User: How does a small protein grip a site made mostly of strands, where backbone groups need hydrogen-bond partners and greasy side chains lie among charged ones? The target is a DUF6916 domain-containing protein from a Chloroflexota bacterium, and the design is a 68-residue minibinder.

Target: MSDDLTRDTFAPHIGTRFAVTSASTTAVELELVEVTDIGDGNRGLNFRLLFRGPRETTLGQGTVELEHPEIGAVALFIVPVGADPAGVQYEVVFNRLPLQR

Starting binder: RRFRILREAVLELAGERVIEVEAVDLDDGGRPFRVALVPEPDGTADAMDHRYADDPELLLEIAQRVFQ

The two are predicted to dock like this:
């Protein structure tokens, strides 16, 4: 059973680090640097995260598992969107989709 | 018809079943893109994708096809 991930899951943890725990990746942490709404935010269900990772290690686009001491384990689809001397920036975008049954 | 699904992969990460879909947007040059879908108990789904963040209508159509 998945926990419901929302903007409020992440917003209190801006400035903290998430450990990449997927398979064979070692010793990579991503710092959560920004949490923003998309559009009107859809009650916190449509949002964007920005992470910063080490300059020496660039992760490719893909779904990764991250671990945070307060949140626990989460699966996020990260996309590298930039790099500068301070690090590599990765974006995660959430949209809650109203499926019809 | 606006899209074609090229492949679906089921990943088990963080105690979640994540369905990673590679598809093409037939109205946008046919270049592939990926979206990660996580079904929710209430019948909705989260979509994680970079390309359609501001207009997720195509993502909804894909998710409806995947989850039927």

Expert: The starting design pairs a strand with the target's backbone around Asn95 and Leu97, rests a helix alongside, and reaches target Thr63 and Phe77 with other strands. All structures and outcomes here are computed, with no measured affinities behind them. Each trial makes substitutions in the binder and is compared with the parent, the best design so far.

User: What happens with tyrosine in place of Glu22 and leucine in place of Glu40?

Expert: Predicted binding is stronger, and this becomes the parent. Glu40 sits near the target's like-charged Asp4, whereas leucine lies against target Arg96 and hydrogen-bonds through its backbone to Arg101. Relief of repulsion is plausible, and position 22 has no lasting contact either way, but neither substitution is tested alone.

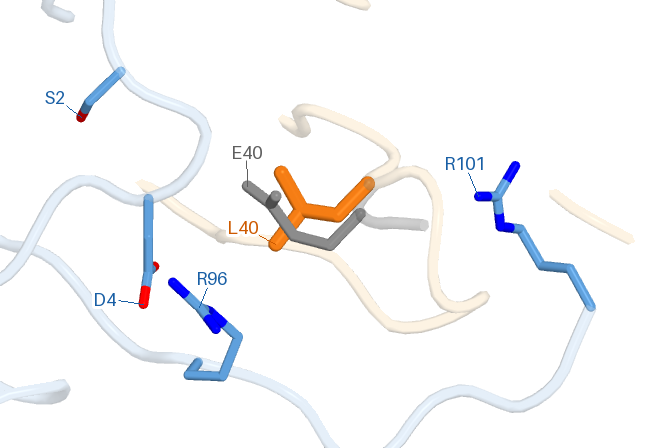
Leucine (new, orange) in place of Glu40 (old, gray), near target Asp4, Arg96 and Arg101 (blue). These views use one predicted model apiece and draw its polar contacts as dashes; only those that persist from model to model count as bonds in the text.

User: And valine in place of Ala45?

Expert: Predicted binding is about the same, so the parent stays. Valine keeps the backbone bond to target Leu97 and adds contact with Leu99 and Arg101, without evident benefit.

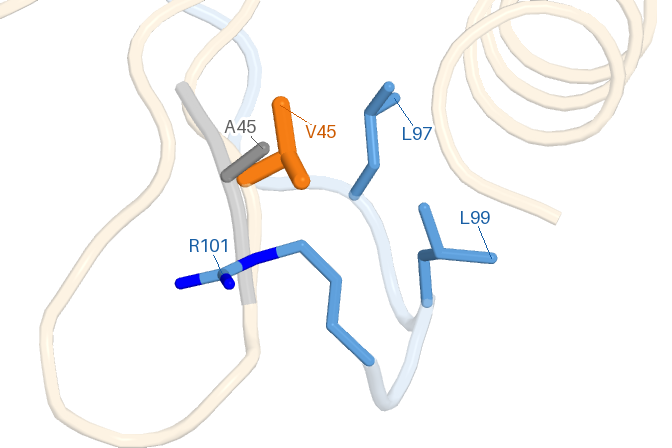
Valine in place of Ala45, with target Leu97, Leu99 and Arg101.

User: Proline in place of Met48, with threonine in place of Pro56?

Expert: The pair is predicted to bind far worse, with no reliable pose. Met48 nestles among target Leu76, Phe77 and Phe94, while Pro56 only grazes Leu97. Proline would shrink that hydrophobic contact and could distort the pairing strand, making it the likelier cause.

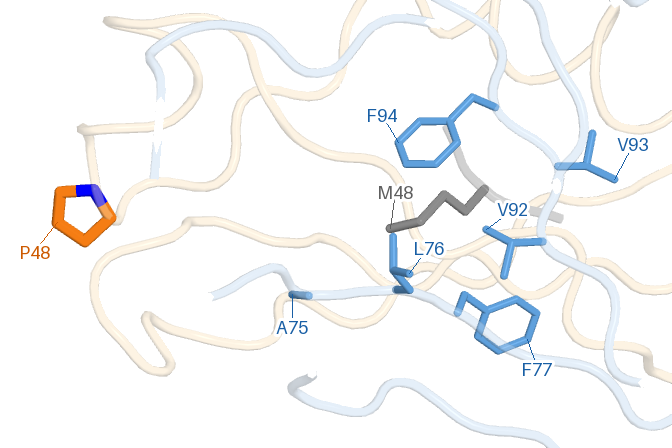
Proline in place of Met48, overlaid on the parent's pose, near target Leu76, Phe77 and Phe94.

User: What about arginine in place of Leu13 and glutamate in place of Pro39?

Expert: The predicted effect is neutral, and the parent stands. Arg13 hydrogen-bonds to target Thr63's backbone and touches Ala75, but gives up leucine's contact with Val64. Glu39 forms a salt bridge with target Arg101, which proline hardly reaches, while two backbone bonds to that arginine disappear.

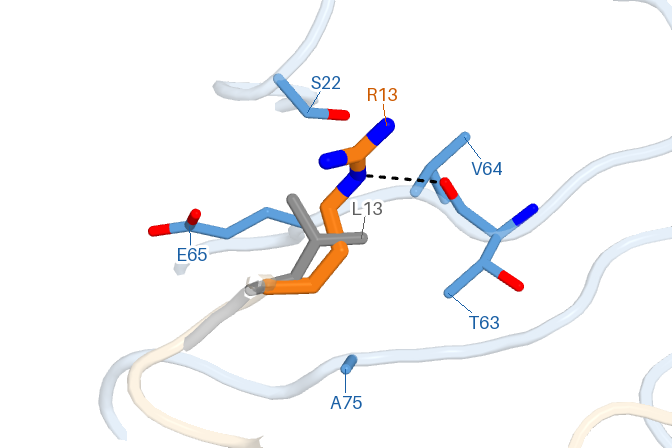
Arginine in place of Leu13, with target Thr63, Val64 and Ala75.

User: Phenylalanine in place of Arg34, with aspartate in place of Pro39?

Expert: Predicted binding is much weaker, and no convincing complex emerges. Arg34 lies against target Gln61 and Phe77 and donates a hydrogen bond to Gln61's backbone, which a phenyl ring cannot do. Pro39 has little contact to lose, though this trial cannot separate the two.

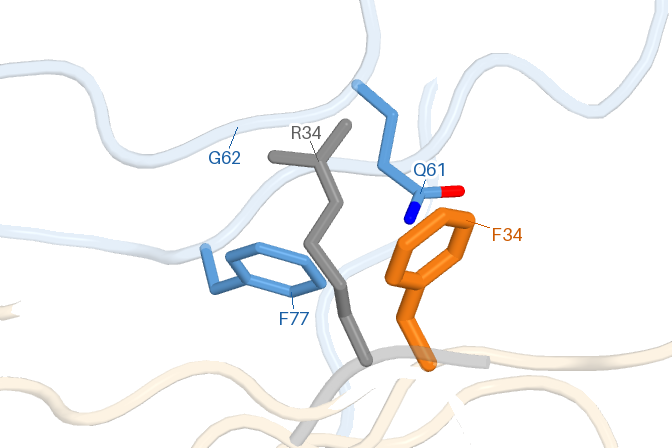
Phenylalanine in place of Arg34, near target Gln61 and Phe77.

User: How does arginine in place of Leu59 fare?

Expert: It is expected to hurt badly. From the helix, leucine covers target Asn95 and Leu97. Arginine hydrogen-bonds to Asn95 but leaves Leu97, and backbone bonds to Arg101 also go. The new polar bond seems a poor trade for hydrophobic packing.

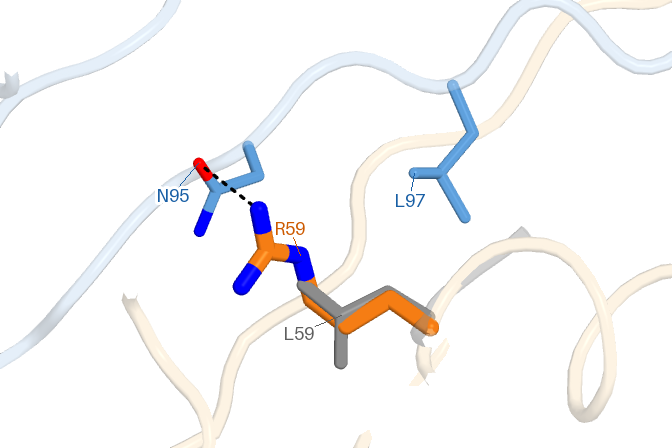
Arginine in place of Leu59, with target Asn95 and Leu97.

User: And glutamate in place of Pro39, alone?

Expert: The predicted effect is positive, making this the new parent. A glancing contact with target Arg101 becomes a salt bridge, and binder Gly43 pairs with target Leu99's backbone, although backbone bonds to Arg101 are lost. This suggests that Arg13 offset the benefit earlier.

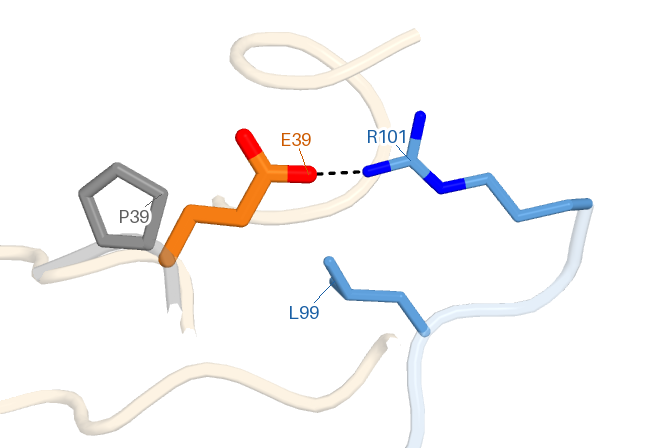
Glutamate in place of Pro39, with target Leu99 and Arg101.

User: Proline in place of Ala14, with alanine in place of His50?

Expert: Predicted binding is far weaker. Ala14's backbone hydrogen-bonds to target Glu65, and the residue touches Ala73, Val74 and Ala75. Proline, which has no backbone NH, keeps none of this. Position 50 retains target Val79, so the proline is the stronger suspect.

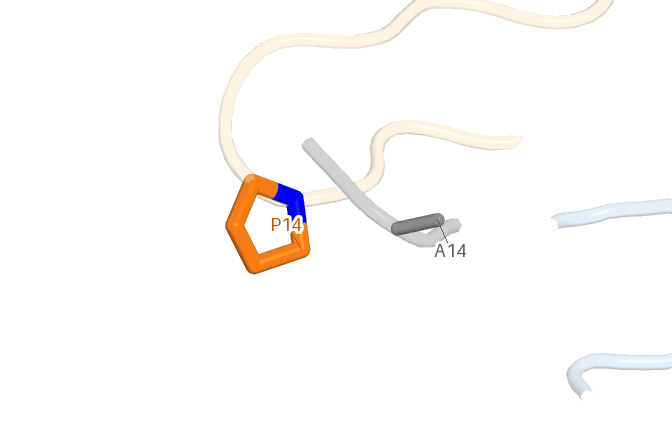
Proline in place of Ala14, with the old binder overlaid on the new pose and no target residue near enough to draw.

User: Glutamine in place of Glu20, with isoleucine in place of Arg34?

Expert: Together they are expected to hurt greatly. Glu20 hydrogen-bonds to both the side chain and backbone of target Thr63, and glutamine holds neither. Ile34 keeps target Phe77 but loses Gln61. Either loss could matter.

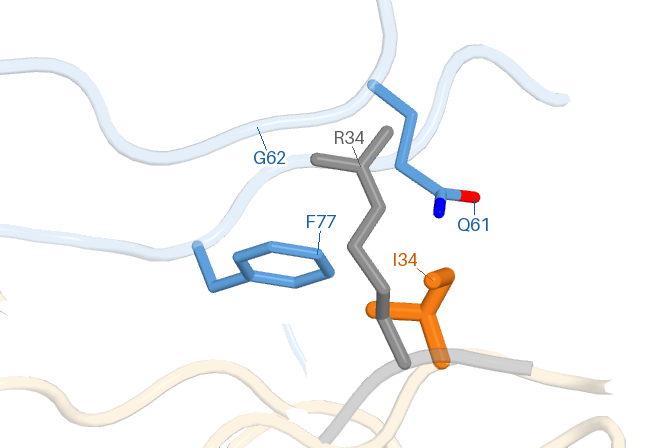
Isoleucine in place of Arg34, with target Gln61 and Phe77.

User: Serine in place of Leu11, with tyrosine in place of the binder's Ala63?

Expert: This variant is predicted to bind much worse. Serine loses leucine's contact with target Thr63. Tyrosine presses on target Leu97, which alanine only brushes, and the binder's backbone bond to Leu99 disappears. Lost packing, crowding or both may be responsible.

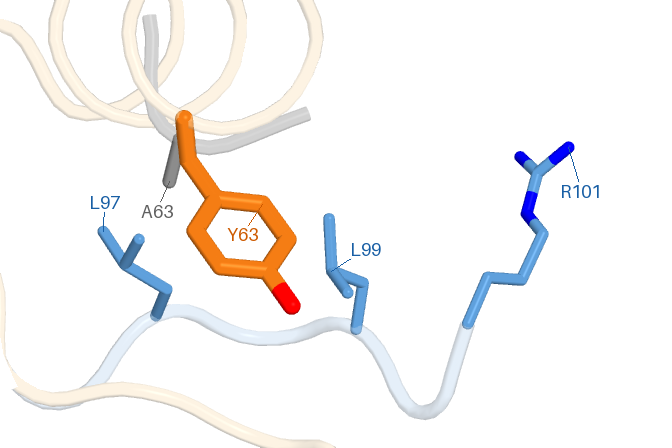
Tyrosine in place of Ala63, with target Leu97 and Leu99.

User: What of serine in place of Asp49 and arginine in place of Leu60?

Expert: The pair is expected to help, and it becomes the parent. Ser49 restores a backbone bond to target Val93 that aspartate made in the starting design, and binder Met48 and Ala53 gain contacts nearby. Arg60 loses target Leu99 but keeps Leu97 and Pro98, presumably through its hydrocarbon stem. Neither can take sole credit.

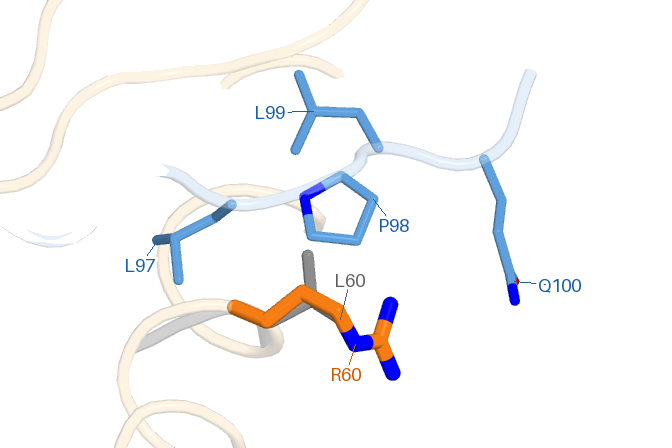
Arginine in place of Leu60, with target Leu97, Pro98 and Leu99.

User: Proline in place of Leu11, with threonine in place of Ile19?

Expert: The predicted effect is strongly negative. Pro11 leaves target Thr63, and binder Ala14 loses its hold on Glu65 and Ala73. Position 19 has no stable target contact before or after. Proline may disrupt the first strand, though threonine could also disturb the fold.

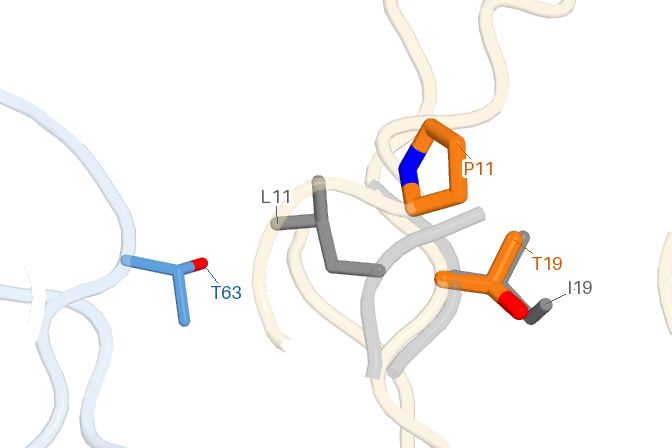
Proline in place of Leu11 and threonine in place of Ile19, with target Thr63.

User: Tyrosine in place of Glu16, with aspartate in place of Ala53?

Expert: Predicted binding is far weaker, without a dependable pose. Glu16 merely skims target Asp3, whereas Ala53 fits against Val93 and bonds through its backbone to Asn95. Placing a charge against that valine may be the larger cost.

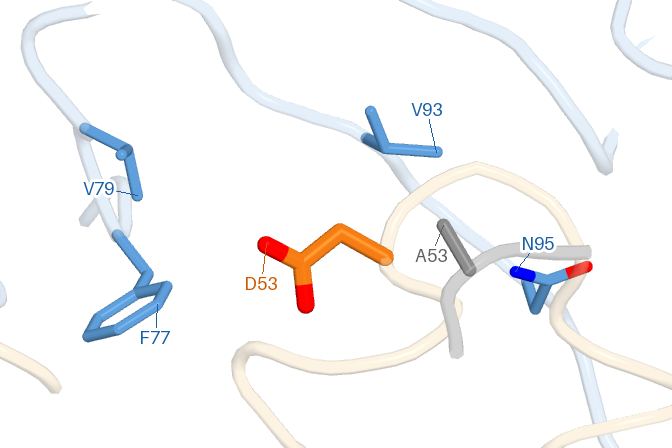
Aspartate in place of Ala53, overlaid on the parent's pose, near target Val93 and Asn95.

User: Phenylalanine in place of Leu11?

Expert: Predicted binding hardly changes, and the parent stays. The ring covers target Thr63 as leucine does, so another large hydrophobe seems acceptable, although binder Ala14's hydrogen bond and Glu39's salt bridge drop out.

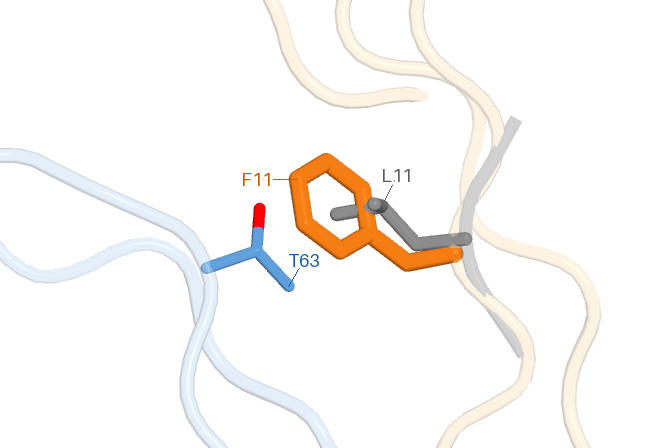
Phenylalanine in place of Leu11, with target Thr63.

User: Asparagine in place of Asp46?

Expert: It is expected neither to help nor to hurt, and is not kept. Asparagine removes a like charge near target Asp4 but reduces the salt bridge with Arg96 to a hydrogen bond, while still touching Phe94. Those effects may cancel.

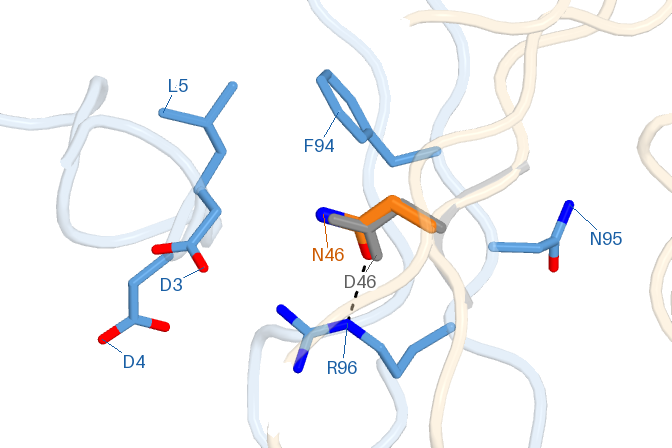
Asparagine in place of Asp46, with target Asp4, Phe94 and Arg96.

User: Lysine in place of Ala36, with tyrosine in place of Glu39?

Expert: The design is predicted to bind far worse, and its placement becomes uncertain. Ala36 rests on target Phe77, where a long, charged chain may not fit, and tyrosine cannot form Glu39's salt bridge with Arg101. Both could contribute.

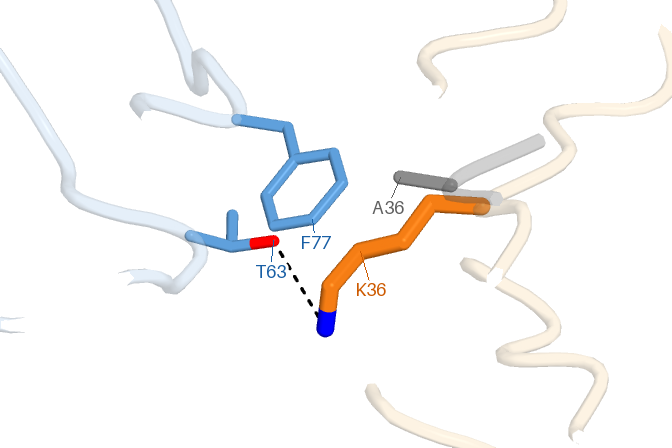
Lysine in place of Ala36, near target Thr63 and Phe77.

User: Glycine in place of Ala14, with aspartate in place of Glu39?

Expert: The predicted effect is negligible, leaving the parent in place. Glycine sheds alanine's packing but keeps the backbone bond to target Glu65, suggesting that this bond matters more than the methyl group. Aspartate preserves the Arg101 salt bridge, which points to Phe34 as the trouble in the earlier pairing with Asp39.

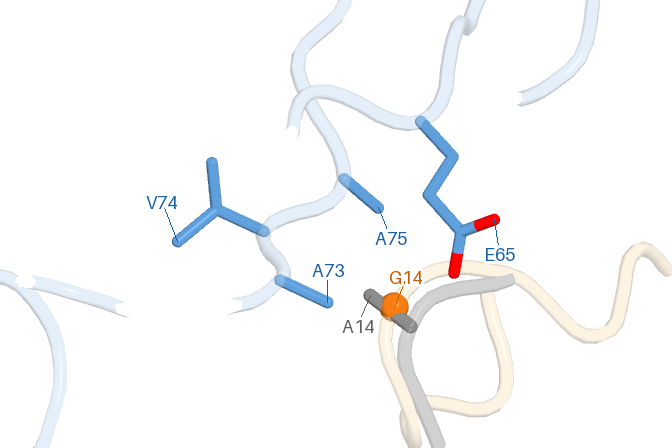
Glycine in place of Ala14, with target Glu65, Ala73, Val74 and Ala75.

User: Tyrosine in place of His50, with leucine in place of the binder's Ala63?

Expert: Predicted binding stays about level, so neither is kept. Tyr50 retains target Val79 and trades a hydrogen bond with Glu91 for contact with Val81. Leu63 settles against target Leu97 and Leu99, but binder Ala47, Met48 and Ala53 lose contacts, perhaps offsetting the gains.

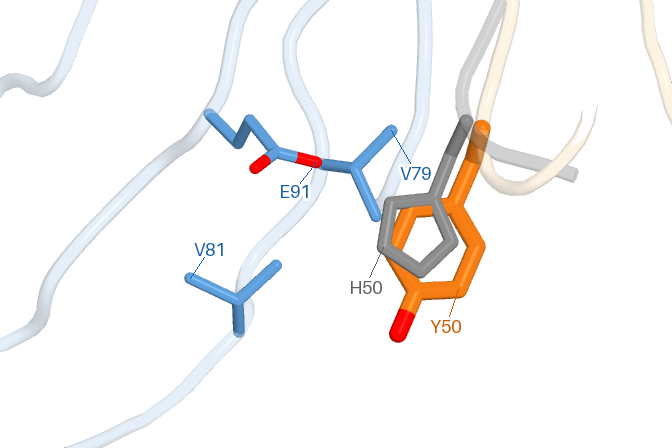
Tyrosine in place of His50, with target Val79, Val81 and Glu91.

User: Which design comes out best overall?

Expert: The one carrying Tyr22, Glu39, Leu40, Ser49 and Arg60. It is predicted to bind far better than the start, with a confidently modelled interface.

Final binder: RRFRILREAVLELAGERVIEVYAVDLDDGGRPFRVALVELPDGTADAMSHRYADDPELLREIAQRVFQ

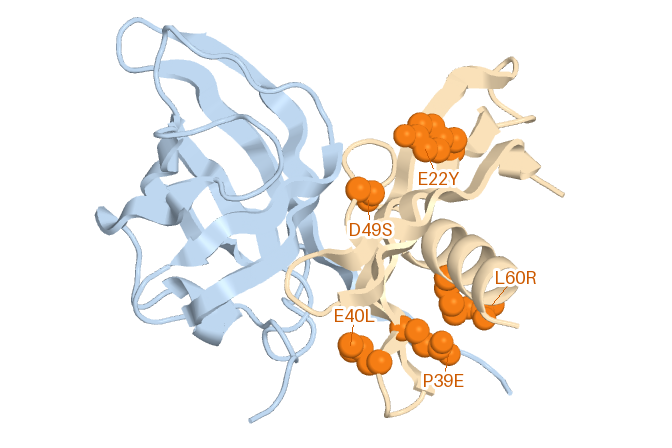
The final complex, with the target pale blue, the binder pale orange and the substituted side chains as orange spheres.

User: So what does this target want from a binder?

Expert: The predictions favor backbone pairing from binder positions 43, 45, 47 and 49 to target Leu99, Leu97, Asn95 and Val93. Around that they favor hydrophobic side chains: Met48 among target Leu76, Phe77 and Phe94, Leu59 on Leu97, and leucine or phenylalanine at 11 over Thr63. Small residues at 36 and 53 appear suitable, though that evidence comes from paired substitutions.

For polar contacts, they favor an acid at 39 facing target Arg101 and a free backbone NH at 14 for Glu65. Glu20 at target Thr63 and Arg34 beside Gln61 and Phe77 look worth keeping, as does an uncharged residue at 40 near Asp4.

They disfavor arginine at 59 and, less certainly, proline at 11, 14 or 48 and charge at 36 or 53. Extra bulk at 45, or at 50 and 63 together, brings no predicted gain.